Target, a DUF1904 family protein from Coprococcus catus: MPFIRTTTNVNLAVDQEKRLRTGTAELVRDILNKDPIRMMTAYEGNIHLCRGGDDRRNVPTAFVECKFFGGGGYEVFEAFDKAMHELYRNVLSIQPQDLYIKYEVIYGWDEPAKIFKI

Starting minibinder, 83 residues: MTVEEIAQILKEKFGLSDEEALHHAEFIHRAPGIASTERELILSAHDLAQDIEVISGLDLTEEQGEYLYEVVLKIVERLKAEQ

In silico complex, binder last:
């Protein structure tokens, strides 16, 4: 089950958010082989972001947090990372150096179905 | 092992419809392509089994859910061996 959170200084239009979540669902399905039906995404736009103490007000910038139950090999995550950078560049005009993506592989998940002990 | 063979197993053992079985079988079939270690295969099988139970609305006991996981893991392990 994927959870993907975007925090950005971009003022997200309704169509931009839709393009991000639809594109993210396709990448999760096609690259990570995870069913988007159970994916949750969250978007927080128009926030004040700083990097190294510097004001980012005029530079489109984002921090993306990805949580997955289980993962893939390095090559799979490298491919996903490249595709995510392209998606955010195309939709939000965020350059590669201004997009930070954090990947977390989770071994515990409290949900209605089950908790797995690995 | 093909997507159609996997779908047939899911239909026979868990009563999925044709559409549901093919949907889940496609994800199972691709799992060895994204998992490089035994641990990653095990985690993928857990995730895929949970998808089947939750998305297809199976009302499984804990024992039946463990059986579903074991079936999925066996399929994924066989697919990995066929690479």
């Amino acid at each position: 089950m994927p959870f993907i959170r975007t925090t950005t200084n971009v003022n997200l239009a309704v169509d931009q958010e839709k393009r991000l979540r639809t594109g993210t669902a396709e990448l999760v399905r096609d690259i990570l082989n995870k069913d988007p039906i159970r994916m949750m995404t969250a978007y927080e736009g128009n926030i004040h972001l700083c990097r190294g103490g510097d004001d980012r007000r005029n530079v489109p910038t984002a921090f993306v947090e990805c949580k997955f139950f289980g993962g893939g090999g390095y090559e799979v995550f490298e491919a996903f990372d490249k595709a995510m950078h392209e998606l955010y560049r195309n939709v939000l005009s965020i350059q590669p150096q201004d997009l930070y993506i954090k990947y977390e592989v989770i071994y515990g998940w409290d949900e209605p179905a089950k908790i797995f002990k690995i | 092992m093909t997507v159609e063979e996997i779908a047939q197993i899911l239909k026979e053992k868990f009563g999925l419809s044709d559409e549901e079985a093919l949907h889940h079988a496609e994800f199972i079939h691709r799992a060895p392509g994204i998992a490089s270690t035994e641990r990653e295969l095990i985690l993928s099988a857990h995730d895929l089994a949970q998808d089947i139970e939750v998305i297809s609305g199976l009302d499984l006991t804990e024992e039946q859910g463990e059986y579903l996981y074991e079936v999925v893991l066996k399929i994924v392990e066989r697919l990995k061996a066929e690479q």

The site consisted mostly of target loops, including a polar, charged stretch from N33 to R38 and a run of glycines from G70 to G73. The binder's second helix lay against N33 and D35, while its third reached R38, F69, Y107 and the target's C-terminal tail. All structures and binding outcomes here were predicted by computer, and none was measured in an assay.

Each mutant was compared with the reference, the best design up to that point, and changes were carried forward only when a mutant replaced it. All changed residues belong to the binder.

The first mutant was A31→G/E40→Y. A31, in the second helix, grazed target N33, and E40, in the third, rested on target G72. As a result of the pair, predicted affinity fell sharply. The mutant could not be placed reliably on the target. Glycine may have loosened the helix, or tyrosine crowded the glycine loop.

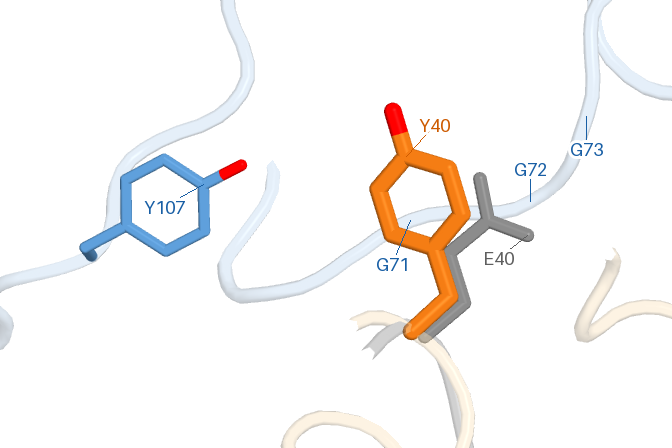
E40→Y beside target G71, G72, G73 and Y107, with the old side chain gray, the new one orange and target residues blue. The close-ups each come from a single predicted structure, whose polar contacts are dashed; some don't hold up in repeat predictions, and the text doesn't count them.

E40→D/D47→L altered the same G72 contact along with D47, which formed a salt bridge with target K34, hydrogen-bonded to the M1 backbone and lay against F69. The pair appeared to impair modelled binding. No dependable complex emerged. Leucine can make neither of those polar bonds, a plausible cost, though shortening E40 may also have mattered.

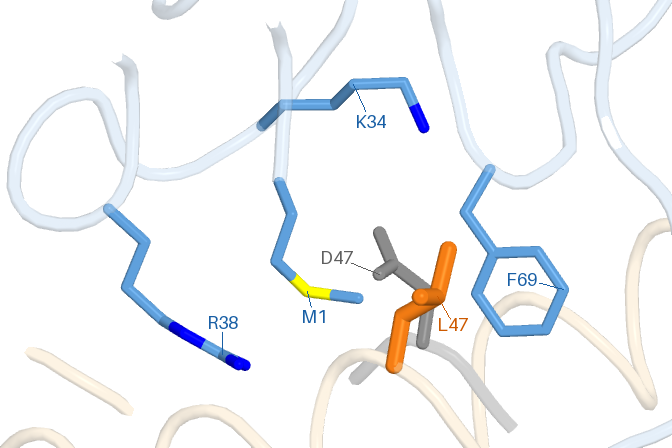
D47→L among target M1, K34, R38 and F69.

F27→Q/I55→Y changed a hydrophobic residue in each helix. F27 spread across target R29, N33, K34 and D35, its backbone hydrogen-bonded to N33, while I55 nestled against D35, I37 and R38. For this mutant, predicted binding was much lower. Its position on the target was uncertain, perhaps because both sides of the grip on that loop had been disturbed.

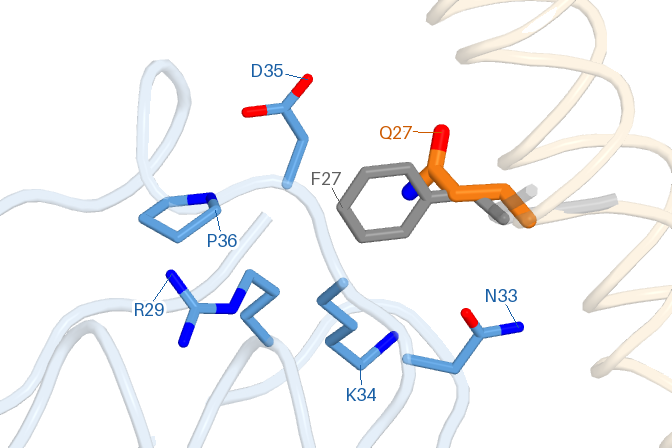
F27→Q beside target R29, N33, K34 and D35.

R39→Y/E40→R replaced third-helix neighbors that leaned on target Y107 and G72, respectively. With these changes, computed affinity decreased. There was no trustworthy arrangement to inspect. Bulkier, shorter and oppositely charged replacements for E40 had now all accompanied losses, but always alongside another change.

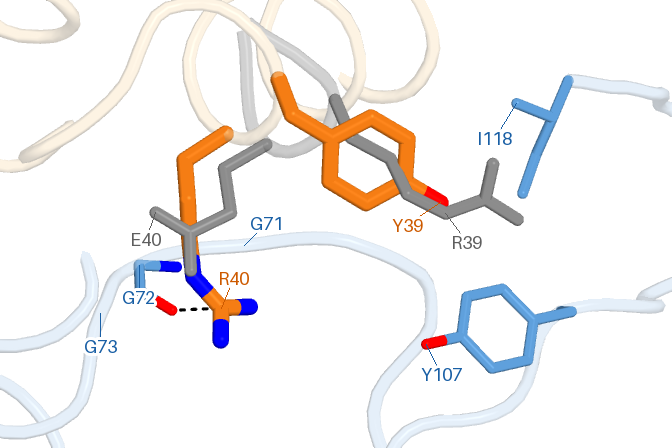
R39→Y/E40→R near target G72, Y107 and I118.

L43→E/Q50→A also lay in the third helix, where L43 sat against target G70, Y107 and I118, and Q50 touched and hydrogen-bonded to R38. The pair appeared to improve predicted binding, and this mutant became the reference. E43 kept the leucine's contacts and added hydrogen bonds to Y107 and the G71 backbone. A50 bonded to R38 through its backbone and touched target F116. Binder E53 and V54 also gained contact with F116, and H46 with target I118. Glutamate probably satisfied available polar groups while alanine let the target's tail approach, but their shares could not be separated.

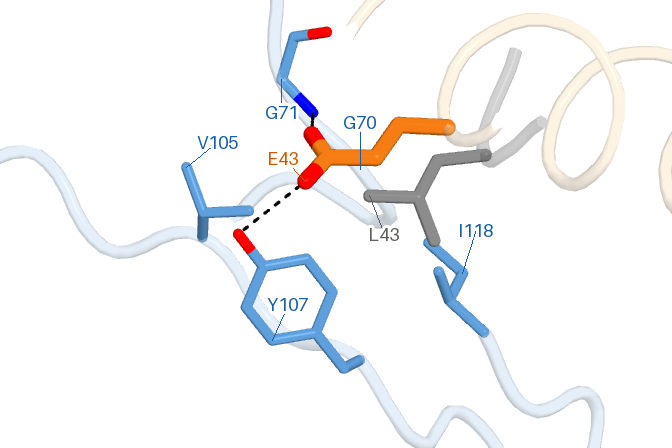
L43→E beside target G70, G71, Y107 and I118.

A31→V enlarged the alanine that skimmed target N33. For this change, predicted binding was about steady, and the reference stayed. Valine made equally little contact, suggesting a peripheral position. A backbone hydrogen bond between binder I34 and target G73 disappeared without evident cost.

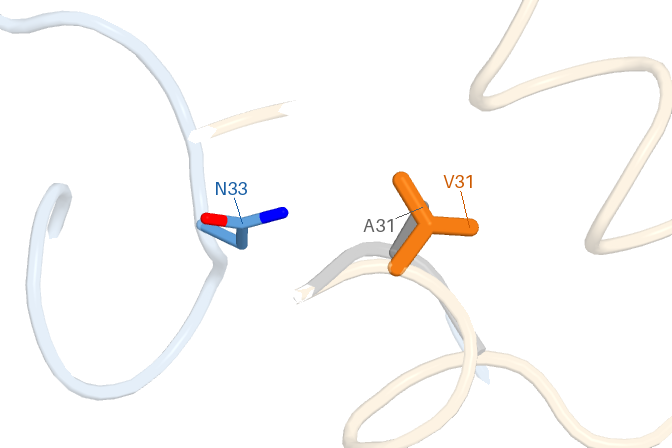
A31→V next to target N33.

F27→K/A50→I replaced the ring covering target R29 and N33 to D35, and the alanine beside R38 and F116. As a result, expected affinity dropped steeply. K27 kept the backbone bond to N33 and formed a salt bridge with D35, but lost the ring's broad contact. I50 touched R38 without the backbone bond or the F116 contact, and binder E43 lost its bond to Y107. The new charge pair apparently could not make up for the poorer fit.

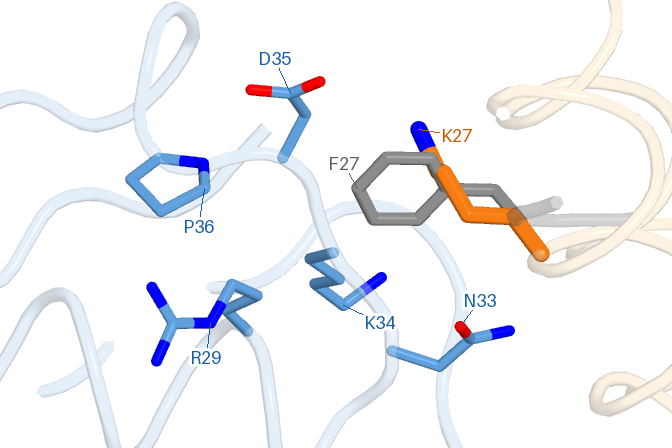
F27→K beside target R29, N33, K34 and D35.

F27→I/R30→Q changed the same ring together with R30, which hydrogen-bonded to target N33. The pair appeared to impair computed binding severely. No reliable binding position was found. Isoleucine is hydrophobic but lacks a flat aromatic face, and glutamine is shorter than arginine, so either could have loosened the hold around N33.

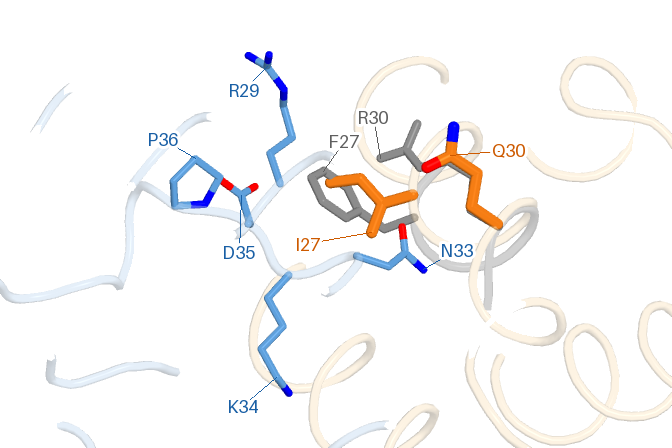
F27→I/R30→Q near target R29, N33, K34 and D35.

R39→P/E53→D changed an arginine that now only brushed target Y107 and I118, and a glutamate that lay against K114 and F116 and formed a salt bridge with K114. For this mutant, predicted binding was lower. D53 kept only the salt bridge, and P39 made no lasting contact. Binder E43 also drew away from target G70, and D47 from M1 and F69. Proline may have distorted the third helix, while aspartate offered less surface to the tail.

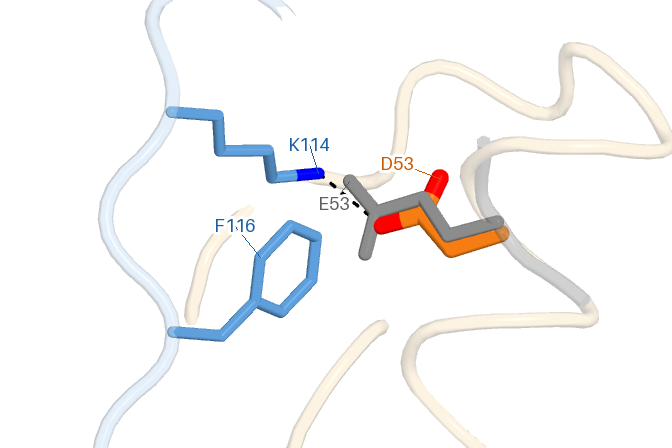
E53→D beside target K114 and F116.

E43→D shortened the side chain that touched target G70, Y107 and I118 and hydrogen-bonded to G71 and Y107. With this change, modelled affinity decreased. D43 kept only the I118 contact, and binder E53 lost touch with F116. Since the charge was unchanged, reach was the likely issue: glutamate, like the original leucine, spanned a gap that aspartate did not.

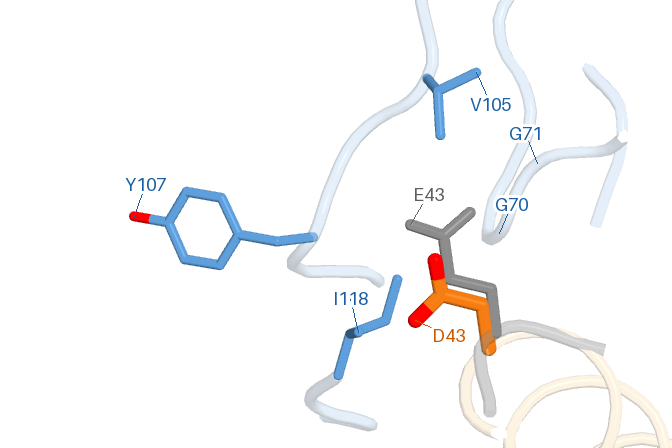
E43→D beside target G70, G71, Y107 and I118.

A50→P replaced the alanine that touched target F116 and bonded to R38 through its backbone. The change appeared to impair predicted binding. Proline scarcely met either residue, and binder D47 and V54 lost contact with target F69 and E111, respectively. Though compact, proline lacks the amide hydrogen a helix needs, and it probably disturbed the backbone's fit.

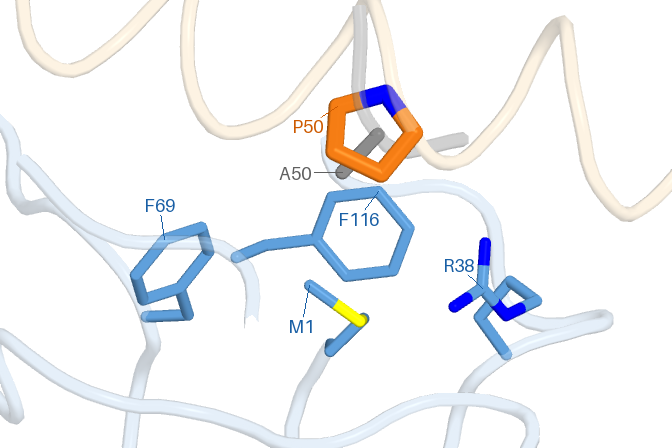
A50→P among target M1, R38, F69 and F116.

H23→E/F27→K changed a second-helix histidine hydrogen-bonded to target D35, plus the ring over the adjoining loop. For this pair, expected binding was far lower. E23 made no stable contact, plausibly repelled by D35. K27 again paired with D35 but lacked the ring's coverage. Binder D47 gained a salt bridge with target R38, while E53 left F116. Every mutant lacking F27 had fared much worse, which pointed to the ring, although it was never changed alone.

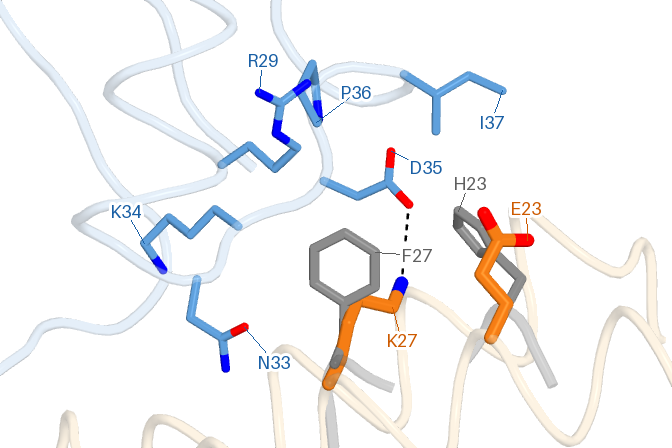
H23→E/F27→K near target N33, K34, D35 and I37.

L48→I changed a third-helix residue with no consistent target contact. As a result, predicted affinity increased, and this mutant became the reference. I48 only grazed target N33, too little to explain the gain. A subtle shift in the binder's own packing was one possibility.

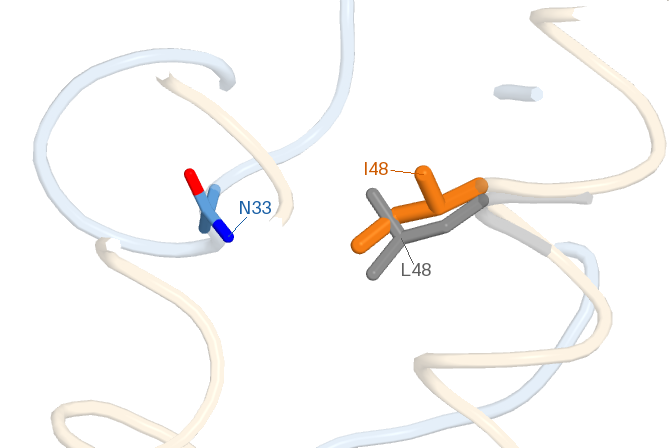
L48→I near target N33.

I55→K put a positive charge in place of the isoleucine lying against target D35, I37 and R38. The change appeared to impair modelled binding greatly. K55 touched only I37 and formed no salt bridge with D35. Binder D47 gained bonds to R38 and R39 met Y107, but A50 lost its bond to R38, E43 its bond to Y107, and H46 its contact with I118. This spot probably suited a compact hydrophobic group, a reading also consistent with the earlier mutant containing Y55.

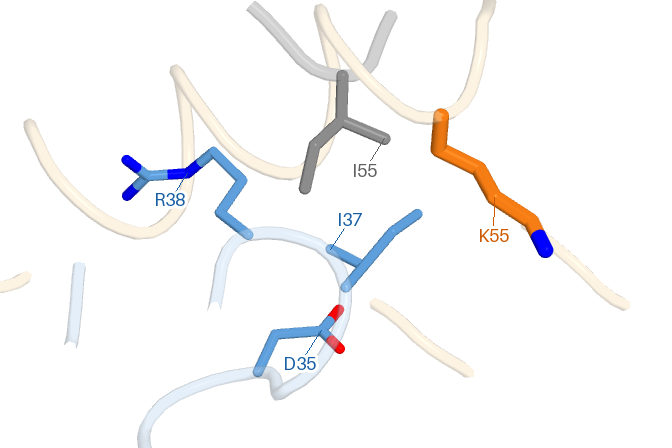
I55→K beside target D35, I37 and R38.

I34→V trimmed a second-helix residue resting on target N33 and V76. For this change, predicted binding was higher, and the mutant became the reference. Valine kept both contacts, and the backbone hydrogen bond to target G73, present at the start but absent from the previous reference, returned. The smaller side chain may have let the backbones settle closer, though A31→V had suggested that this bond alone mattered little.

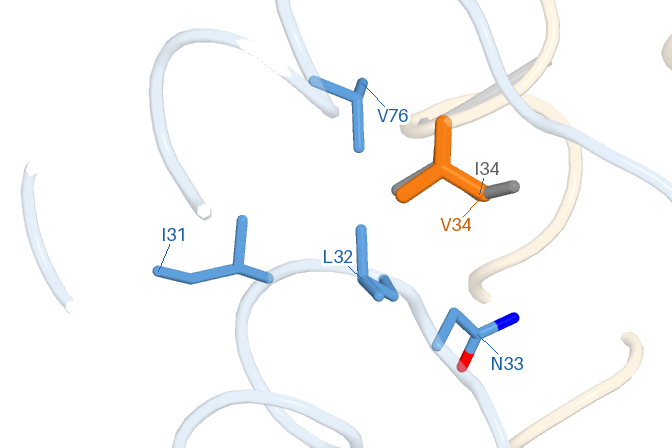
I34→V near target I31, L32, N33 and V76.

E26→N removed a charge from a second-helix position that had no regular contact with the target. With this change, computed affinity roughly held, and the reference stayed. Asparagine made no contact either, as expected for a position outside the interface.

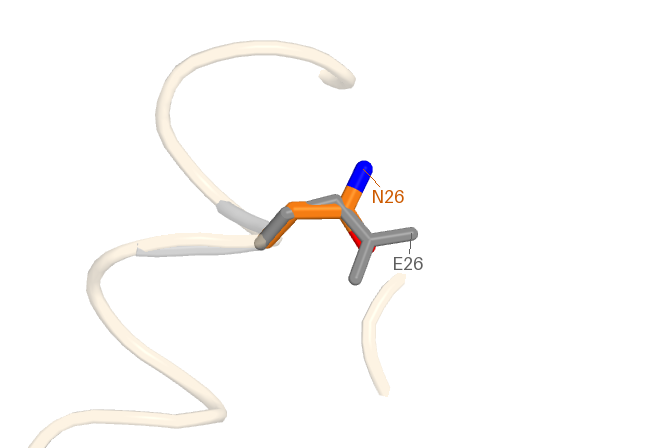
E26→N, with no target residue close enough to be drawn.

The best design carried I34→V/L43→E/L48→I/Q50→A. It was predicted to bind far better than the starting minibinder, with a confidently modelled interface.

Its sequence: MTVEEIAQILKEKFGLSDEEALHHAEFIHRAPGVASTERELIESAHDIAADIEVISGLDLTEEQGEYLYEVVLKIVERLKAEQ

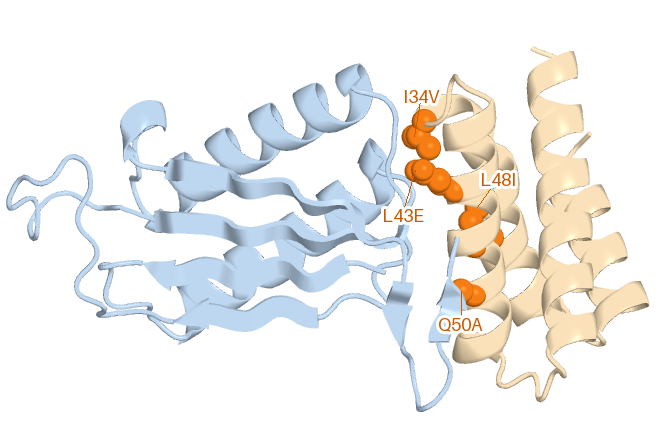
The final complex, with the target pale blue, the binder pale orange and side chains that differ from the start as orange spheres.

Against this target, the predictions favored close, largely hydrophobic coverage of the N33 to R38 loop, with binder F27 on one side and I55 on the other. Binder H23 and R30 supplied hydrogen bonds there, D47 and D51 paired with target K34 and R38, and a small V34 fitted against target N33 and V76. Along the third helix, the predictions favored a full-length glutamate at 43 to reach target G71 and Y107, and alanine at 50 beside target F116, with binder E53 pairing with target K114. Isoleucine was preferred at 48 for unclear reasons, and E40 was best left alone on the limited evidence of paired changes.

Binder positions 26 and 31 tolerated modest changes. The predictions argued against shortening E43, putting proline in the third helix, or replacing F27 or I55 with lysine, even with the target's acidic D35 close by.